A tyrosine on a helix of bacterial shikimate kinase is the landmark of the site addressed here by an 82-residue minibinder. All structures and outcomes below come from computer modelling, without experimental confirmation.

Target sequence: MNYYLIGMMGSGKTTIGNLLSKELDHNFFDIDQIIEKNYKTTISNFFEIYGEKKFRDSESSMLKKLNGGIISCGGGIILNNDNISFMKDNGICILLKASTKTLKSRLNGNNSRPLLKQYKDKTKIDKIWKERREKYLYAADYKFNTDQKTPVQIASKIIETIFL

Starting binder sequence: MELTPRLRAIFKILYKKLREFFDEYRKQGYLYHEAFFKAFQEVLALVETGDPSIGLSPYLVDDEVMDDYAEWVTEVMKELEK

Modelled complex:
Amino acid sequence: MNYYLIGMMGSGKTTIGNLLSKELDHNFFDIDQIIEKNYKTTISNFFEIYGEKKFRDSESSMLKKLNGGIISCGGGIILNNDNISFMKDNGICILLKASTKTLKSRLNGNNSRPLLKQYKDKTKIDKIWKERREKYLYAADYKFNTDQKTPVQIASKIIETIFL
Amino acid sequence: MELTPRLRAIFKILYKKLREFFDEYRKQGYLYHEAFFKAFQEVLALVETGDPSIGLSPYLVDDEVMDDYAEWVTEVMKELEK
């Protein structure tokens, strides 16, 4: 059974995914981390060296190869409509929601994270959300708000709602 | 989602406009979800530019209203797809 975690960068997908994996004794996969490992580079450098199209193709390819577990997906996974159809046909999509205010706050407190370069402009966070919100909402089978909640609280609610 | 009478009236107007775009994109051969995403962005563009064809004051439809609308209309469209 595949459980896809989707949402904006900073929504807690990897942290919450690891907690779910531990509590449920499920495999954990992070698509962005696998791509980084396979190419021995960061996502930011991947975009510079190979371009966005290559990244999106690698992302879709990895999505289709992973089977059986908790799968943390990149923020742009839903930009490809075939990925949305694939996830809906092959598992349960779980949207981790964070308000743009919360995401902006998390970015202000974290100047040393290279993966946040694409969200450096706070007005760009609002624009990215407006461009993607209907896709996240359409893809989601379940939605969980992460504002003002700990990763443990969110993981517990996910387990209670989906797994019990 | 519980809607106030005001939000219900606003959403009805936005939904009518969304259906106009959606039906046209479906006629052009776009898949259900593709037509929905395109139609939603058309409505958002009309709201953000204050286009008079939407029939709403830009002061009545802020980002919070549009976020609530996105959640409401997505559920409507997912139910209709079934």

That tyrosine, target Y138, meets H33 and F37 from the binder's second helix and T74, K78 and E81 from its third. Nearby, binder E48 and D63 form salt bridges with target K130, and binder D67 pairs with target R133. Each step alters the binder and is compared with the current lead, initially the starting design.

The first step, Q41R in the second helix, is predicted to improve binding. The glutamine hydrogen-bonds to target E134. Arginine makes this a salt bridge, lies against target E131 and reaches the backbone of target K130, so its length and charge plausibly suit this acidic spot. The variant becomes the current lead.

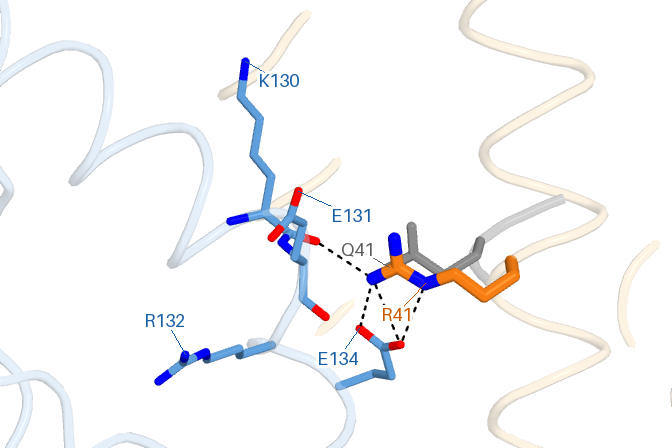
Q41R beside target K130, E131, R132 and E134, with the old side chain gray, the new one orange and target residues blue. The close-ups each come from a single predicted structure, whose polar contacts are dashed; some don't hold up in repeat predictions, and the text doesn't count them.

With R41K/D67Q, predicted affinity decreases sharply. Lysine retains the charge that pairs with target E134 but offers fewer hydrogen-bonding groups, while glutamine, in the third helix, removes the charge facing target R133. The variant cannot be placed reliably on the target, so its contacts are unknown.

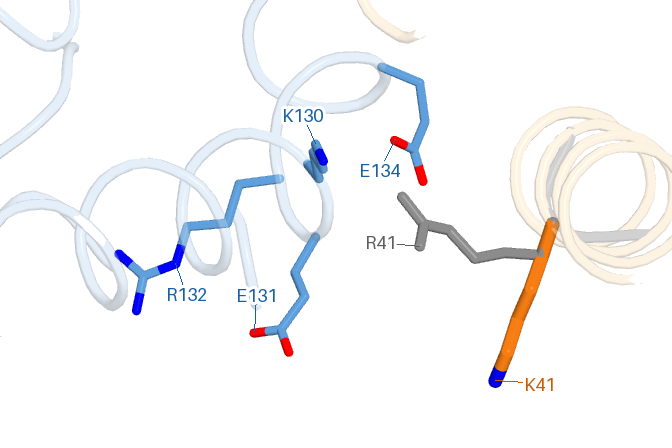
R41K laid onto the earlier design's pose, near target K130, E131, R132 and E134.

D67H/K78I, both in the third helix, is expected to give a much weaker binder. Histidine only grazes target W129 and R133, where aspartate makes a hydrogen bond and a salt bridge. Isoleucine still rests on target Y138 but cannot reproduce the lysine's hydrogen bonds to the backbone of target L137 and A140. Either loss could be responsible.

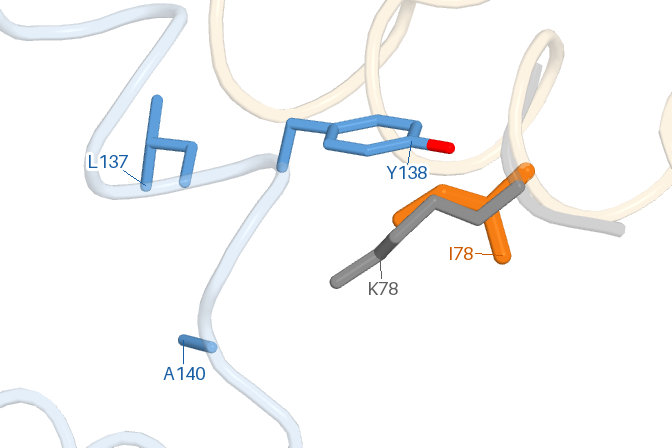
K78I with target L137, Y138 and A140.

F37L/R41L is far inferior by the score. In the current lead, binder F37 nestles among target N81, I84, E134, K135 and Y138. Leucine is smaller and lacks the flat ring, and at position 41 it cannot pair with target E134. No dependable bound arrangement emerges to distinguish these effects.

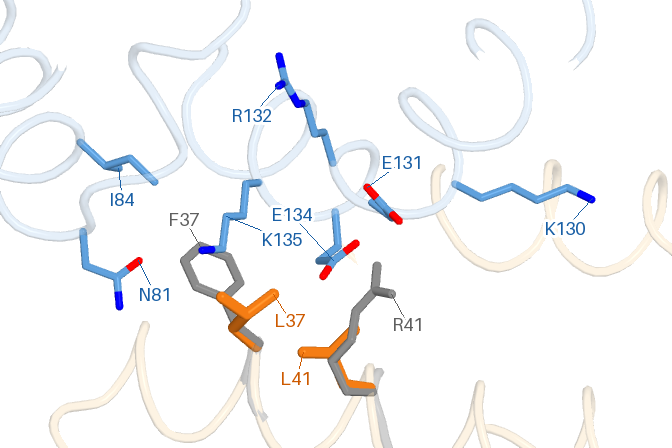
F37L/R41L laid onto the earlier design's pose, with target N81, I84, K130, E131, R132, E134 and K135.

Predicted affinity increases with L44Q/T74V. In the second helix, L44 hardly reaches target R133, whereas glutamine hydrogen-bonds to it and to the backbone of target K130. In the third, valine replaces threonine's hydroxyl with a methyl and contacts target L137 and Y138 instead of E134 and L137. Each side chain seems better matched to its surroundings, one polar and one hydrophobic, although their contributions are not separated. Binder R41 loses its backbone bond and now lies near the like charge of target K135. Both changes enter the current lead.

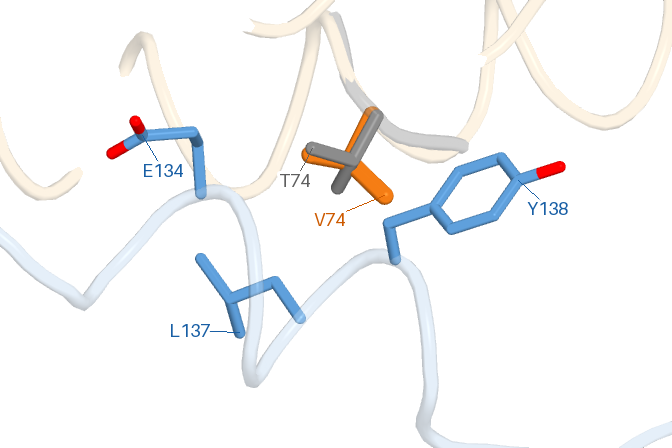
T74V with target E134, L137 and Y138.

D67S/K78R is predicted to impair binding severely. Serine hydrogen-bonds to target W129 and R133 but gives up the salt bridge. Arginine gains a salt bridge to target D141, loses the bond to the target's A140 backbone and, like lysine, sits near target K88. The new ion pair apparently does not make up for what is lost.

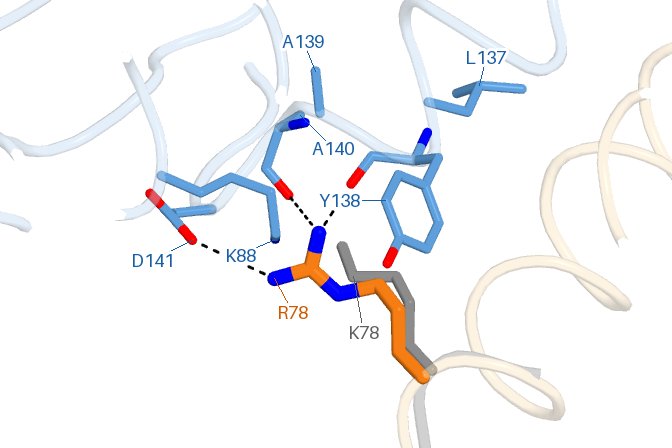
K78R with target K88, L137, Y138, A139, A140 and D141.

A70L, in the third helix, causes a large decrease in predicted affinity. Alanine lies against target R133, and leucine extends to E134 and L137 as well. However, binder Q44 loses its bond to the target's K130 backbone, and binder V74 leaves target Y138. The added bulk probably disturbs a close fit between the helices.

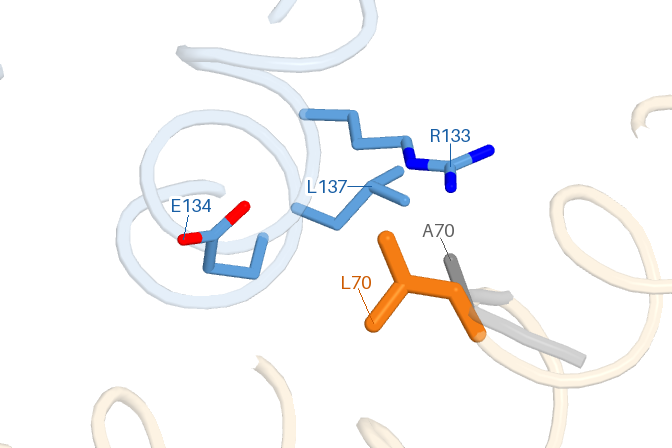
A70L with target R133, E134 and L137.

R41Y/D63E is expected to bind much more weakly. Tyrosine removes the positive charge near target K135 and hydrogen-bonds to the backbone of target E131. The longer glutamate, in the third helix, keeps the salt bridge to target K130 but no longer fits snugly against it. These modest differences do not explain so large a decline.

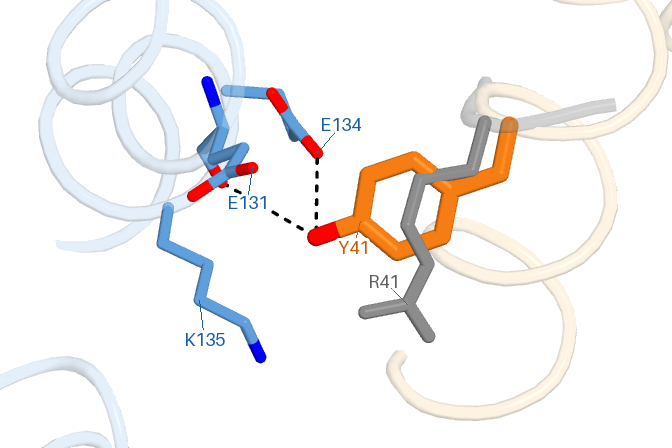
R41Y with target E131, E134 and K135.

R6E/R41Q is superior by the score. Position 6, in the first helix, has no persistent target contact with either residue. The restored glutamine hydrogen-bonds to target E134 and the K130 backbone without placing a charge beside target K135, and binder E48 regains its salt bridge to target K130. Glutamine may be the better partner now that Q44 and V74 are present, but R6E also makes the binder more negative, which could suit this lysine-rich site. Both changes are kept in the current lead.

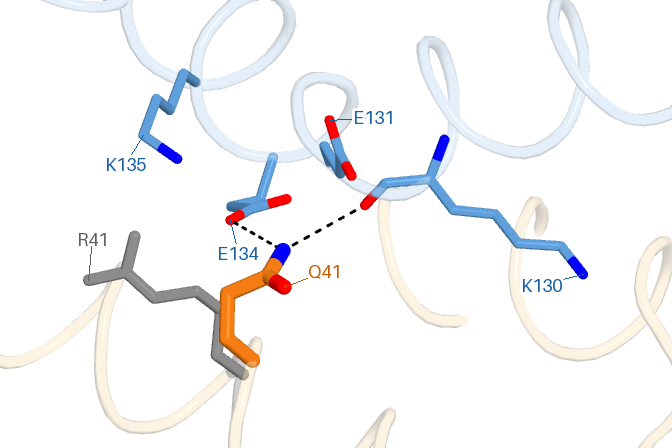
R41Q with target K130, E131, E134 and K135.

For F37V/A70V, predicted affinity decreases steeply. Valine 37 retains target E134 and K135 but falls short of N81, I84 and Y138. Valine 70 spreads from target R133 onto E134 and L137, as leucine did. The pair probably leaves a gap at one position while crowding the other.

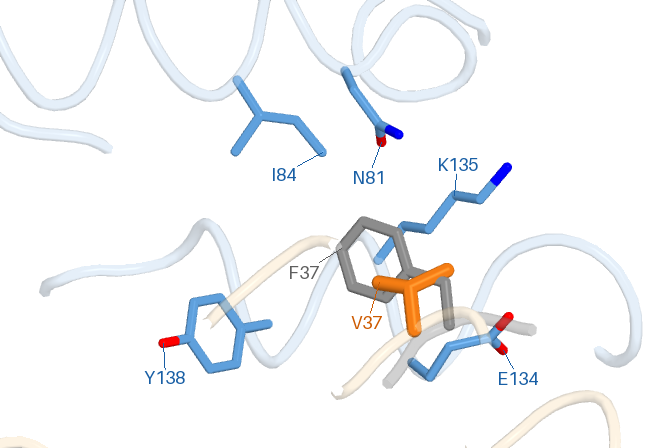
F37V with target N81, I84, E134, K135 and Y138.

Q44E/E71Q is predicted to impair binding. Glutamate 44 forms a salt bridge with target R133 but, lacking an amide donor, loses the bond to the target's K130 backbone. Glutamine 71, in the third helix, stays against target L137 while giving up salt bridges to target K97 and K143. This step alone cannot tell which matters more.

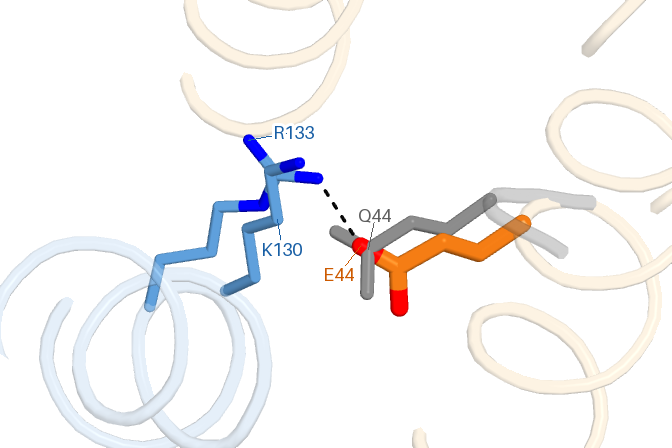
Q44E with target K130 and R133.

E34D/V74H yields a far weaker predicted binder. The shorter aspartate, in the second helix, scarcely reaches target N81, on which glutamate rests, and binder H33 and F37 also lose that contact. Histidine keeps target L137 and Y138 and adds a bond to the L137 backbone, but loses E134. Its larger ring, the shortened acid or both may unseat this edge of the interface.

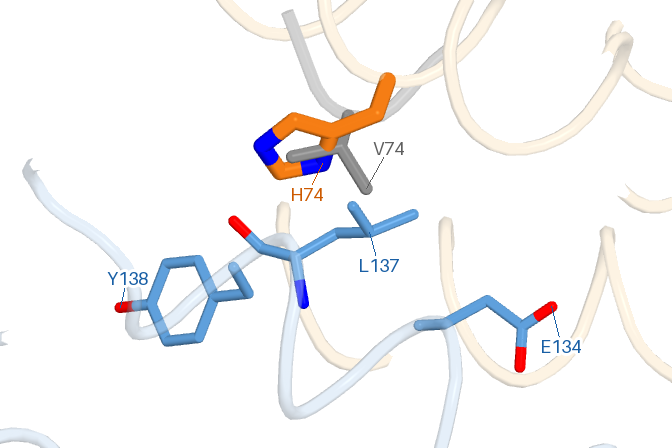
V74H with target E134, L137 and Y138.

By the score, F37V/F40Y is greatly inferior. Valine contacts only target K135 from the phenylalanine's former surroundings. One turn along the helix, tyrosine stays on target E134 and replaces F40's packing against target R133 with a hydrogen bond. Binder Q41, Q44 and E48 each lose a contact with target K130. Removal of the F37 ring is a likely cause, though F40Y is not assessed alone.

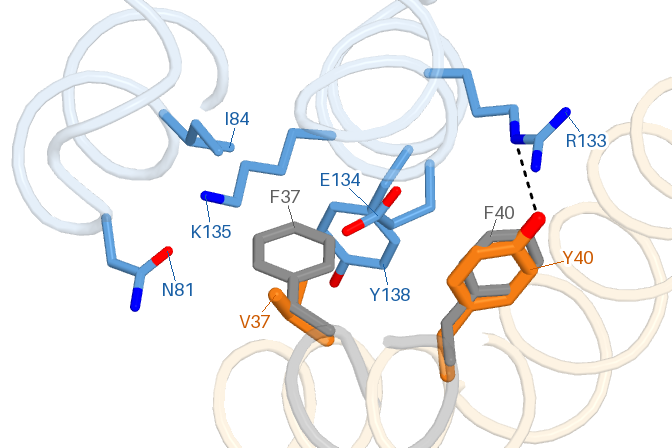
F37V/F40Y with target N81, I84, R133, E134, K135 and Y138.

E71Q by itself leaves predicted affinity essentially unchanged. Glutamine keeps the contact with target L137 and substitutes a hydrogen bond to target K97 for the salt bridges to K97 and K143. The charge thus appears dispensable, which points to Q44E as the main liability in the earlier pair. The current lead retains E71.

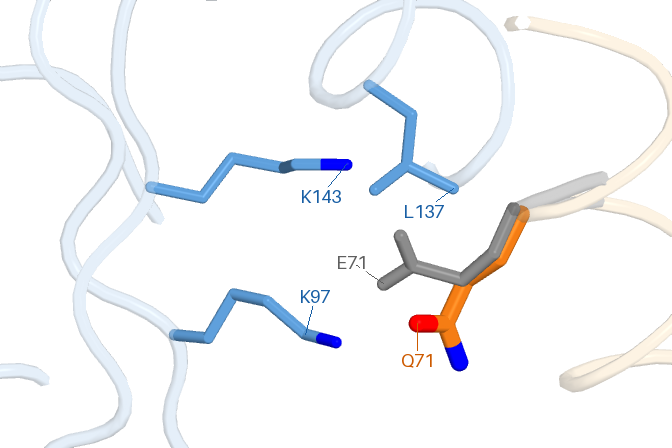
E71Q with target K97, L137 and K143.

D67P is predicted to impair binding drastically. Proline can supply neither the hydrogen bond to target W129 nor the salt bridge to target R133, and it may also distort the third helix. The model finds no trustworthy placement for this variant.

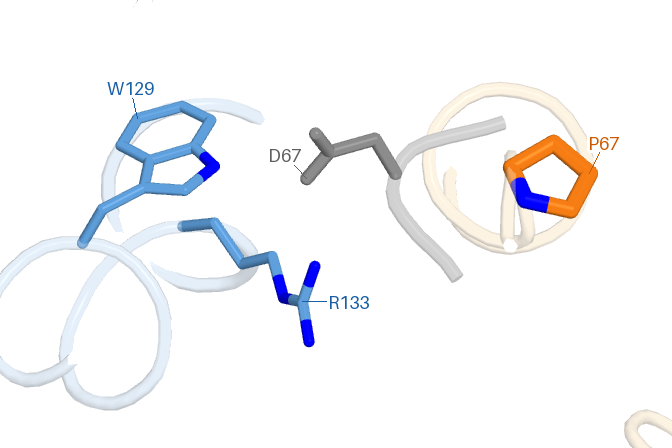
D67P laid onto the earlier design's pose, near target W129 and R133.

The best design overall is the lead obtained with R6E/R41Q, which differs from the start by R6E/L44Q/T74V. It is expected to be a much stronger binder than the starting design, and its interface is modelled with confidence.

Final binder sequence: MELTPELRAIFKILYKKLREFFDEYRKQGYLYHEAFFKAFQEVQALVETGDPSIGLSPYLVDDEVMDDYAEWVVEVMKELEK

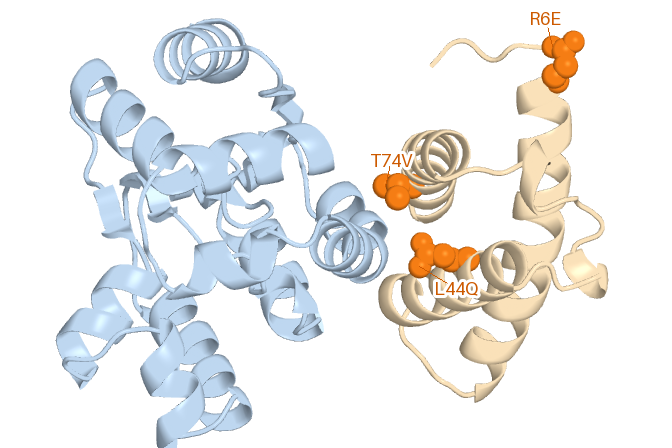
The final complex, with the target pale blue, the binder pale orange and side chains that differ from the start shown as orange spheres.

For this target, the predictions favor a closely fitted hydrophobic center on the binder's second and third helices: phenylalanine at 37 between target I84 and Y138, valine at 74 against target L137 and Y138, and a small alanine at 70 over target R133. Around it they favor aspartate at 67 for target W129 and R133, and glutamine at 44 to bond with both R133 and the K130 backbone. Position 41 suits a flexible hydrogen-bond donor for target E134, with glutamine preferred when accompanied by E6, Q44 and V74. The favored design also keeps binder E48 and D63 opposite target K130, and binder K78 bonded to the target backbone at Y138 and A140, while position 71 accepts glutamate or glutamine.

The predictions disfavor enlarging A70, shrinking F37, making position 44 acidic, and replacing D67 or K78, although the evidence for F37, Q44, K78 and most D67 replacements comes from paired changes. On this surface, an extra contact or salt bridge does not appear to compensate for a disturbed fit.